# Side-chain replacements in a nanobody designed against a YCII-related protein

The target was a YCII-related domain-containing protein from Hyphomicrobiales; the chain used may be one domain of it. The site was a largely helical surface with adjoining loops.

Target sequence: MLIVRLAYNAPGKENERAQNLAAHSAHLRSGMAKLLQSGPIYAADGERVGALIVFDAQDFAEVEAFSAADPFVSSGVYNEVRLMRWEKTIG

Starting nanobody (VHH) sequence: QVQLQESGGGLVQAGGSLRLSCAGSGRTDDIQVVAWFRQAPGKEREFVSSIVFFNDYLVYRDSVKGRFTIARDNAANAVYLQMNSLKPEDTAVYYCAAIRKLTGERYWGQGTQVTVSS

Here is the predicted structure of the unmutated complex.
């Protein structure tokens, strides 16, 4: 199934982001989950507000495990994470 | 540079229990996650359970919640999967995997067979 993670940045976490960026990037490449698409998301004013990932996963638990191990989640760079099943009807 | 060895598999009657062990050796100092997976014949490998070492955050596949418990033993450099109330559908080869924080490199064990007879 396709599962979407929306992750939103906490304010004032620039240092934590810098310290964890390499580990976060490595986690995304680890193969712990199958990422189909990943990228930053922006507000209408151009502010980078978080990231979106589309997973090909067997269930929500697989994506929850990936997200719990994400250095940006554990360090507090992300302060909100939403997991949703997504059905691709066009594309 | 991480070696993982599963043990504790075997044949058990339905309703029985087994404890799997995932023992690590080598450079394990920055492992962030250990997870259990299983693969039954003719099926895809599926996630079972995980533990995040930073905060001991636990995740379980829905079908094993309340029956399986994952736990860490730092002194033994091992992670255990206690499997209670086993069902025939739990029959599979069980693999542990470890993920290094700084590189994202993933290591696999060789697997241990669990067979649950009715």

All structures and binding outcomes were computed predictions, with no laboratory measurement behind them. Residues were numbered sequentially along each chain, without an antibody numbering scheme.

In the starting model, binder framework residue F47 and CDR2 residues V52, Y57 and V59 covered the target helix from A61 to A69, while binder R61 formed a salt bridge with target D59. CDR1 reached target H27, M32 and A69, and CDR3 lay against target S30, G31 and M32. Each variant was built on the best design so far and compared with it.

## V59I

Within the binder, V59I greatly decreased predicted affinity and was not kept. In CDR2, V59 had rested against target A61, E64 and A65, whereas the isoleucine variant could not be placed reliably on the target. Isoleucine is only one carbon larger, which suggested that there was little spare room against this helix.

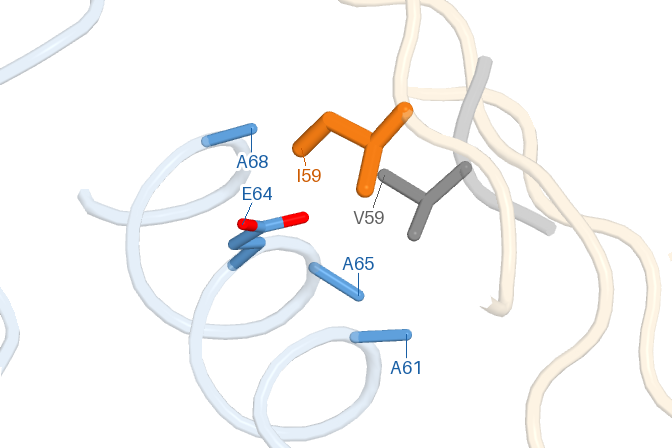
V59I beside target A61, E64, A65 and A68, with the old side chain in gray, the new one in orange and target residues in blue. In every panel, a dashed line is a polar contact in that particular model; the text goes by what most predictions agree on, which may be fewer bonds.

## S50K

S50K came out far behind the best design so far in the prediction and was dropped. The CDR2 serine had only grazed target A65, and with lysine no dependable binding arrangement emerged. A long, charged side chain was probably hard to accommodate so close to the helix.

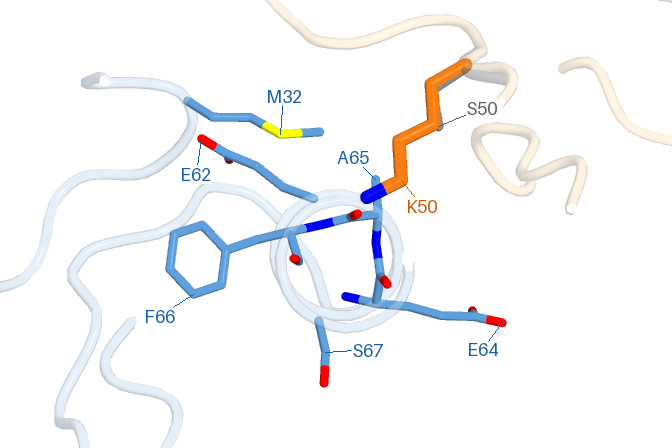
S50K laid onto the earlier design's pose, with target M32, E62, E64, A65, F66 and S67.

## Y57L

Adding Y57L was predicted to make binding much weaker, so tyrosine stayed. This CDR2 residue had hydrogen-bonded to target E64 and leaned on target A68. Leucine offers neither the hydroxyl nor the flat ring, which may explain why the variant's placement was uncertain.

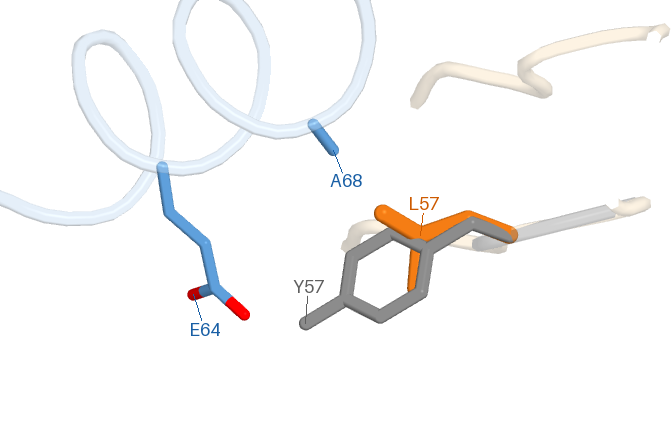
Y57L superimposed on the earlier design's pose, beside target E64 and A68.

## T103R/R106K

For this binder, T103R/R106K severely hindered modelled binding and was discarded. In CDR3, T103 had brushed target A26, while R106 had lain against target G31 and hydrogen-bonded to its backbone. The variant gave no trustworthy complex, and the loss could not be assigned to either replacement alone.

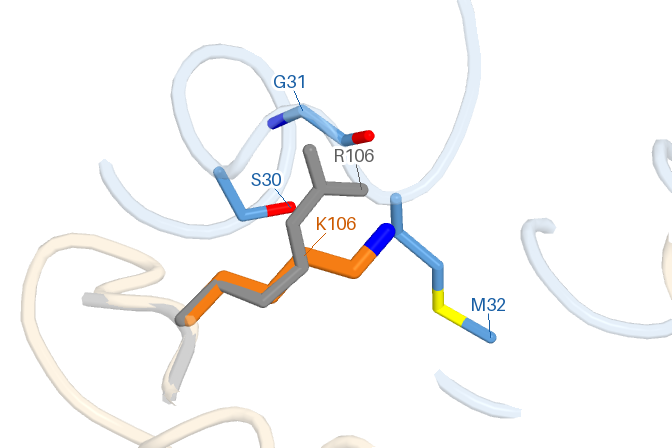
R106K laid onto the earlier design's pose, with target S30, G31 and M32.

## Q32N

The Q32N replacement increased predicted affinity and was carried forward. In CDR1, Q32 had formed a hydrogen bond with target H27. Asparagine, which carries the same amide on a shorter chain, gave up that bond and only skimmed target A69. The contacts did not explain the gain, although they showed that this hydrogen bond was dispensable in the model.

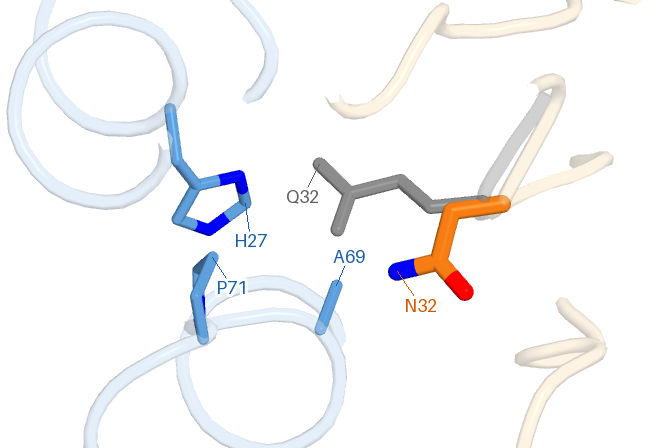
Q32N with target H27, A69 and P71.

## G104R

When modelled, G104R fell far behind the best design so far and was rejected. The CDR3 glycine had sat just within reach of target A26 and S30, and the arginine variant found no convincing position on the target. The loop may have needed glycine's small size or its backbone freedom.

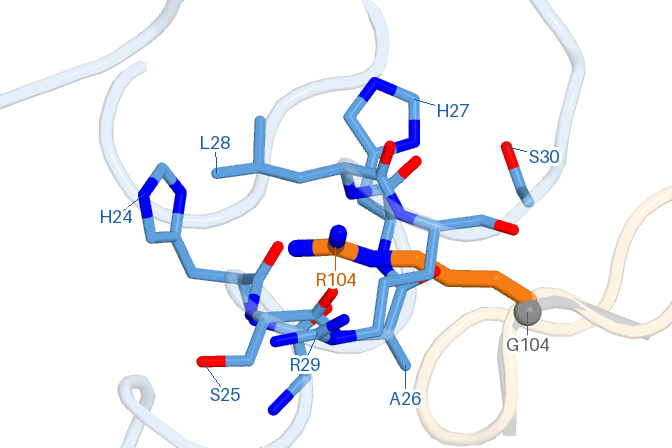
G104R overlaid on the earlier design's pose, with target residues A23 through S30.

## V33P/I99L

Adding V33P/I99L made computed binding weaker, and neither replacement was kept. Binder V33 in CDR1 had contacted target M32 and A69, and binder I99 in CDR3 had also met M32. The variant bound in a different orientation, with P33 against target R29 and S30 and L99 lacking a consistent partner. Disturbed hydrophobic packing around target M32 was a plausible cause, but the two replacements were not examined separately.

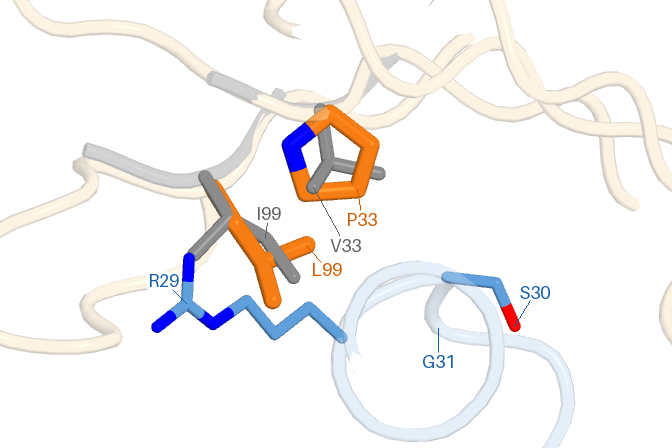
V33P/I99L with the old binder laid onto the new pose, beside target R29, S30 and G31.

## Y57Q

Y57Q strongly hindered predicted binding and was set aside. Tyrosine had hydrogen-bonded to target E64 while lying against both E64 and A68; with glutamine, the complex could not be modelled with confidence. Since neither nonpolar leucine nor polar glutamine could stand in, the position appeared to need the ring, perhaps along with the hydroxyl it held toward E64.

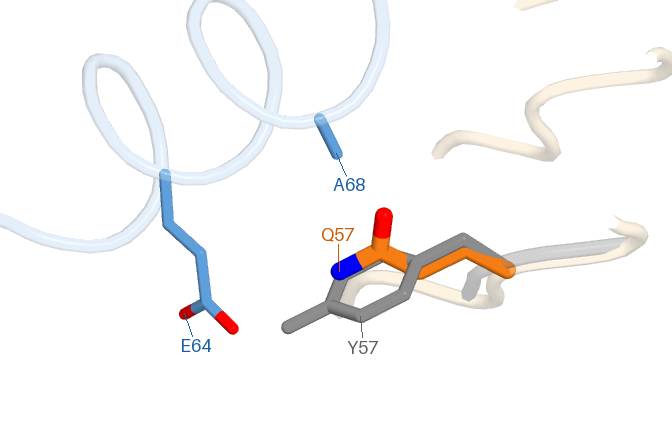
Y57Q laid onto the earlier design's pose, with target E64 and A68.

## R106I

Within the binder, R106I greatly increased predicted affinity and joined Q32N in the best design so far. Arginine had engaged only target G31, partly through a hydrogen bond to its backbone. Isoleucine lost that bond but nestled against target S30, G31 and M32, while binder V33 lost its contact with M32. A nonpolar side chain able to reach the target methionine seemed to suit this patch better than a charged one.

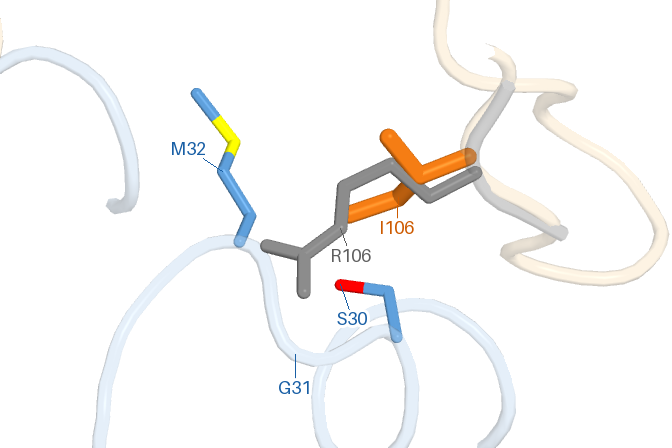
R106I beside target S30, G31 and M32.

## I106V

I106V came out far behind the best design so far in the prediction, so isoleucine was retained. Where isoleucine had spanned target S30, G31 and M32, valine reached only S30, and binder K101 also lost its contact with target P71. Valine is similarly nonpolar and branched but one carbon smaller, which implied that reach mattered as well as hydrophobicity.

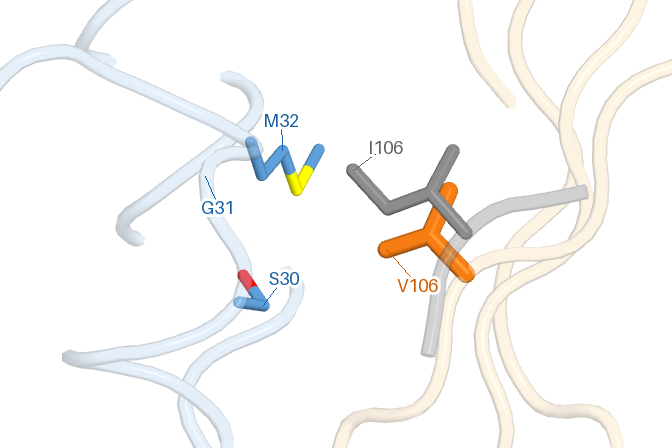
I106V beside target S30, G31 and M32.

## S50W

Adding S50W was expected to make binding much weaker, and it was not adopted. Serine had made only marginal contact with target A65, and the tryptophan variant had no well-defined placement. Taken with the lysine result, this pointed to a space too small for a large side chain, whether charged or aromatic.

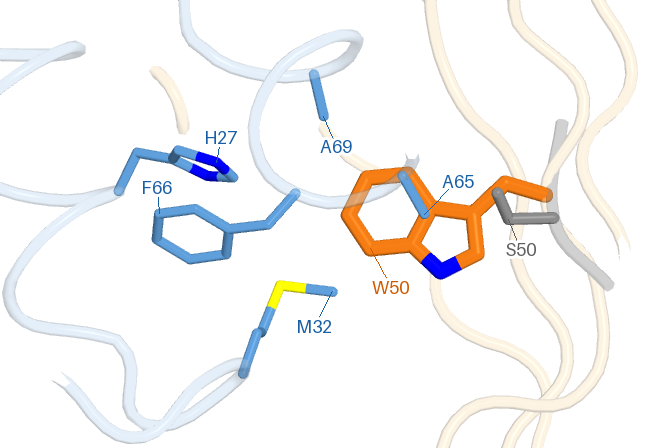
S50W with target H27, M32, A65, F66 and A69.

## L102F

For this binder, L102F hindered computed binding and was dropped. The CDR3 leucine had lightly touched target A26, and phenylalanine made similarly faint contact with target A23. Elsewhere, binder K101 came away from target P71, and binder I106 from target G31 and M32. The ring may have shifted the loop, costing its neighbours their contacts while adding little itself.

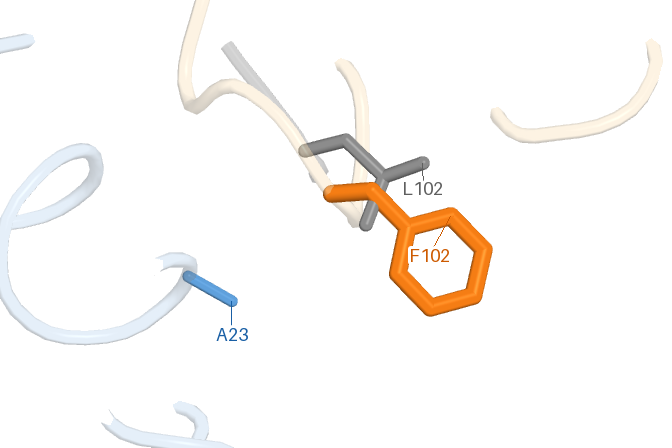
L102F beside target A23.

## G104D

The G104D replacement sharply decreased predicted affinity and was not kept. Glycine had grazed target A26 and S30. In the variant the nanobody sat differently, with aspartate forming salt bridges to target R17 and R48 and resting on target L21. These attractive-looking contacts belonged to a less favored arrangement, possibly adopted because the original one could not accept a side chain here.

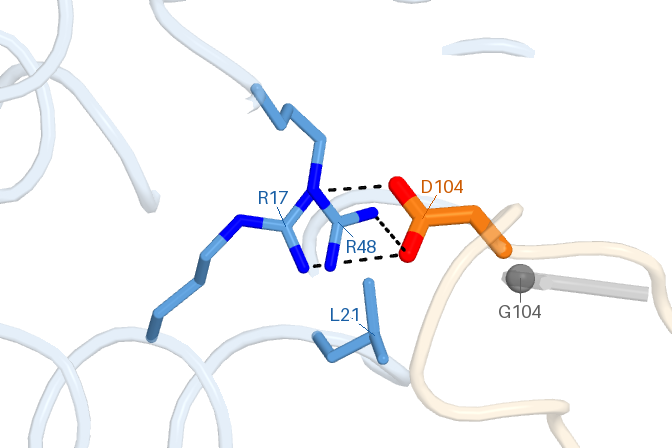
G104D with the old binder laid onto the new pose, beside target R17, L21 and R48.

## S50G

When modelled, S50G finished behind the best design so far, and serine stayed. Glycine lost the faint contact with target A65. Binder R61 gained packing against target D59, but binder V33 parted from target A69 and binder K101 from target P71. Removing the side chain cost less than enlarging it had, suggesting that serine fitted a tight space while helping to support the surrounding interface.

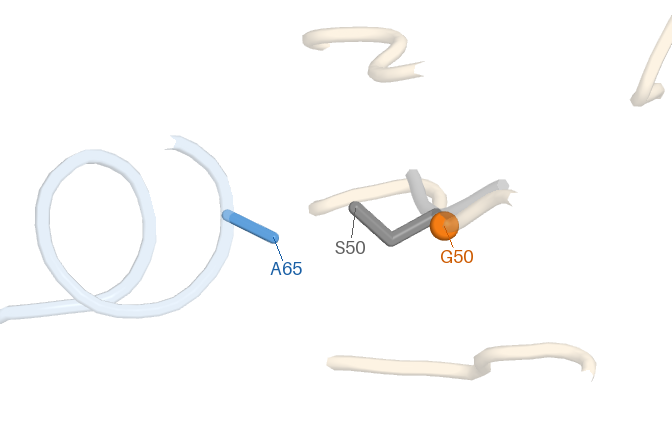
S50G beside target A65.

## F54V/I106M

Adding F54V/I106M made predicted binding tighter, and both replacements were carried forward with Q32N. In CDR2, F54 had lain against target S74, which valine scarcely reached. In CDR3, methionine kept isoleucine's contact with target M32 but not those with S30 and G31. The reduced contacts did not account for the gain. Flexible methionine may have fitted M32 better, but neither replacement could be credited alone.

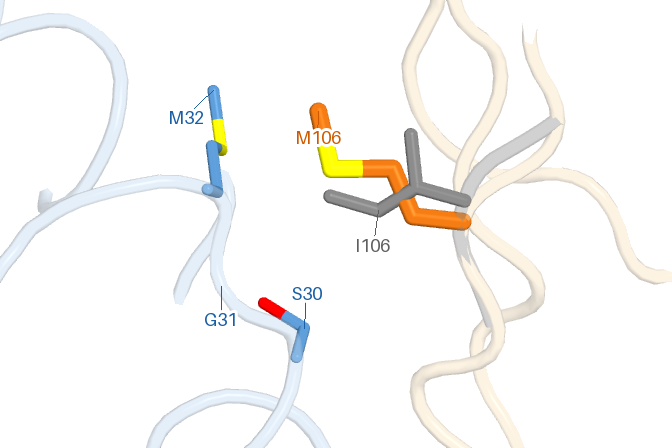
I106M beside target S30, G31 and M32.

## G104L

G104L severely hindered modelled binding and was discarded. Glycine had again been just touching target A26 and S30, and the leucine variant could not be positioned with any certainty. Positive, negative and nonpolar side chains had now all fared badly here, so size or backbone shape was a likelier cause than charge.

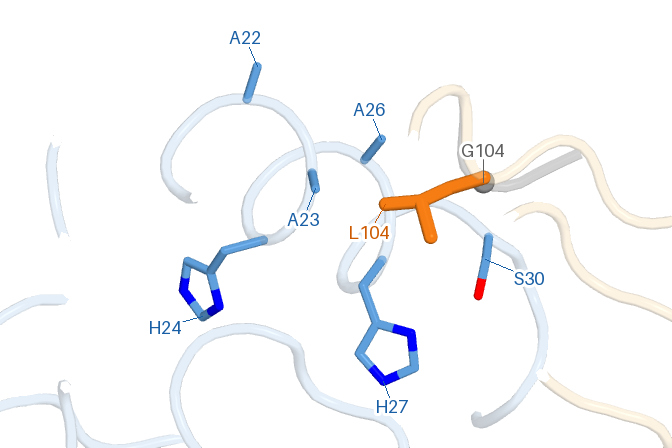
G104L laid onto the earlier design's pose, with target A22, A23, H24, A26, H27 and S30.

## V59F

Within the binder, V59F greatly decreased predicted affinity, so valine was retained. Valine had contacted target A61, E64 and A65, whereas phenylalanine met E64, A65 and A68. Binder Y57 lost both its hydrogen bond to target E64 and its contact with A68, and binder V33 left target A69, although binder M106 gained contact with target G31. As with isoleucine, extra bulk seemed unwelcome, here apparently crowding out the neighbouring tyrosine.

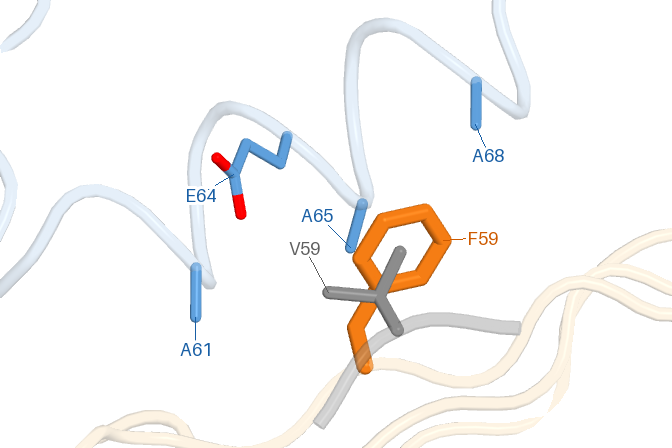
V59F with target A61, E64, A65 and A68.

## The resulting design and the target's preferences

The best design overall carried Q32N/F54V/R106M relative to the starting nanobody. It was predicted to bind far better than the start, and its interface was modelled with confidence.

Final sequence: QVQLQESGGGLVQAGGSLRLSCAGSGRTDDINVVAWFRQAPGKEREFVSSIVFVNDYLVYRDSVKGRFTIARDNAANAVYLQMNSLKPEDTAVYYCAAIRKLTGEMYWGQGTQVTVSS

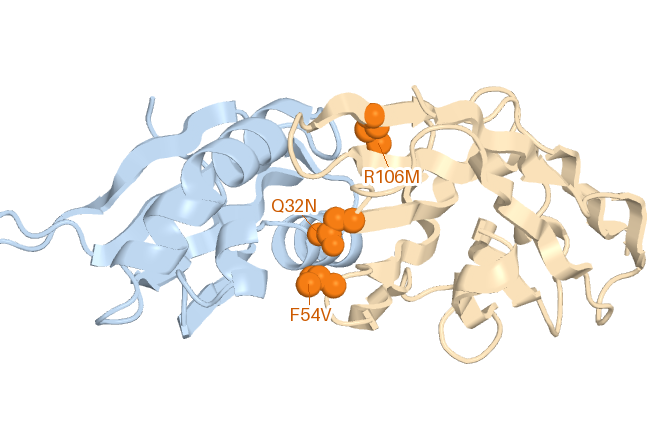
The whole final complex, with the target in pale blue, the binder in pale orange and the side chains that differ from the start as orange spheres.

The predictions favored a close, mostly nonpolar fit to the alanine-rich target helix from A61 to A69, supplied by binder V33, F47, V52, Y57 and V59. Polar links accompanied it: binder Y57 hydrogen-bonded to target E64, binder R61 paired with target D59, and a backbone hydrogen bond joined binder R45 to target Q58. In CDR3, I99 and M106 met target M32, while K101 lay against target A23 and P71. Binder R45, F47, V52, R61 and K101 were never varied, so their roles rested on modelled contacts alone.

Among the varied binder positions, the predictions favored tyrosine at 57, compact valine at 59, asparagine over glutamine at 32, and a nonpolar side chain at 106 long enough to reach target M32, either isoleucine or methionine (the latter seen only alongside V54). They disfavored added bulk at 59, shortening 106 to valine, phenylalanine at 102, and every replacement tried for S50 and G104. At those two small residues, faint contact with the target did not signal room to grow.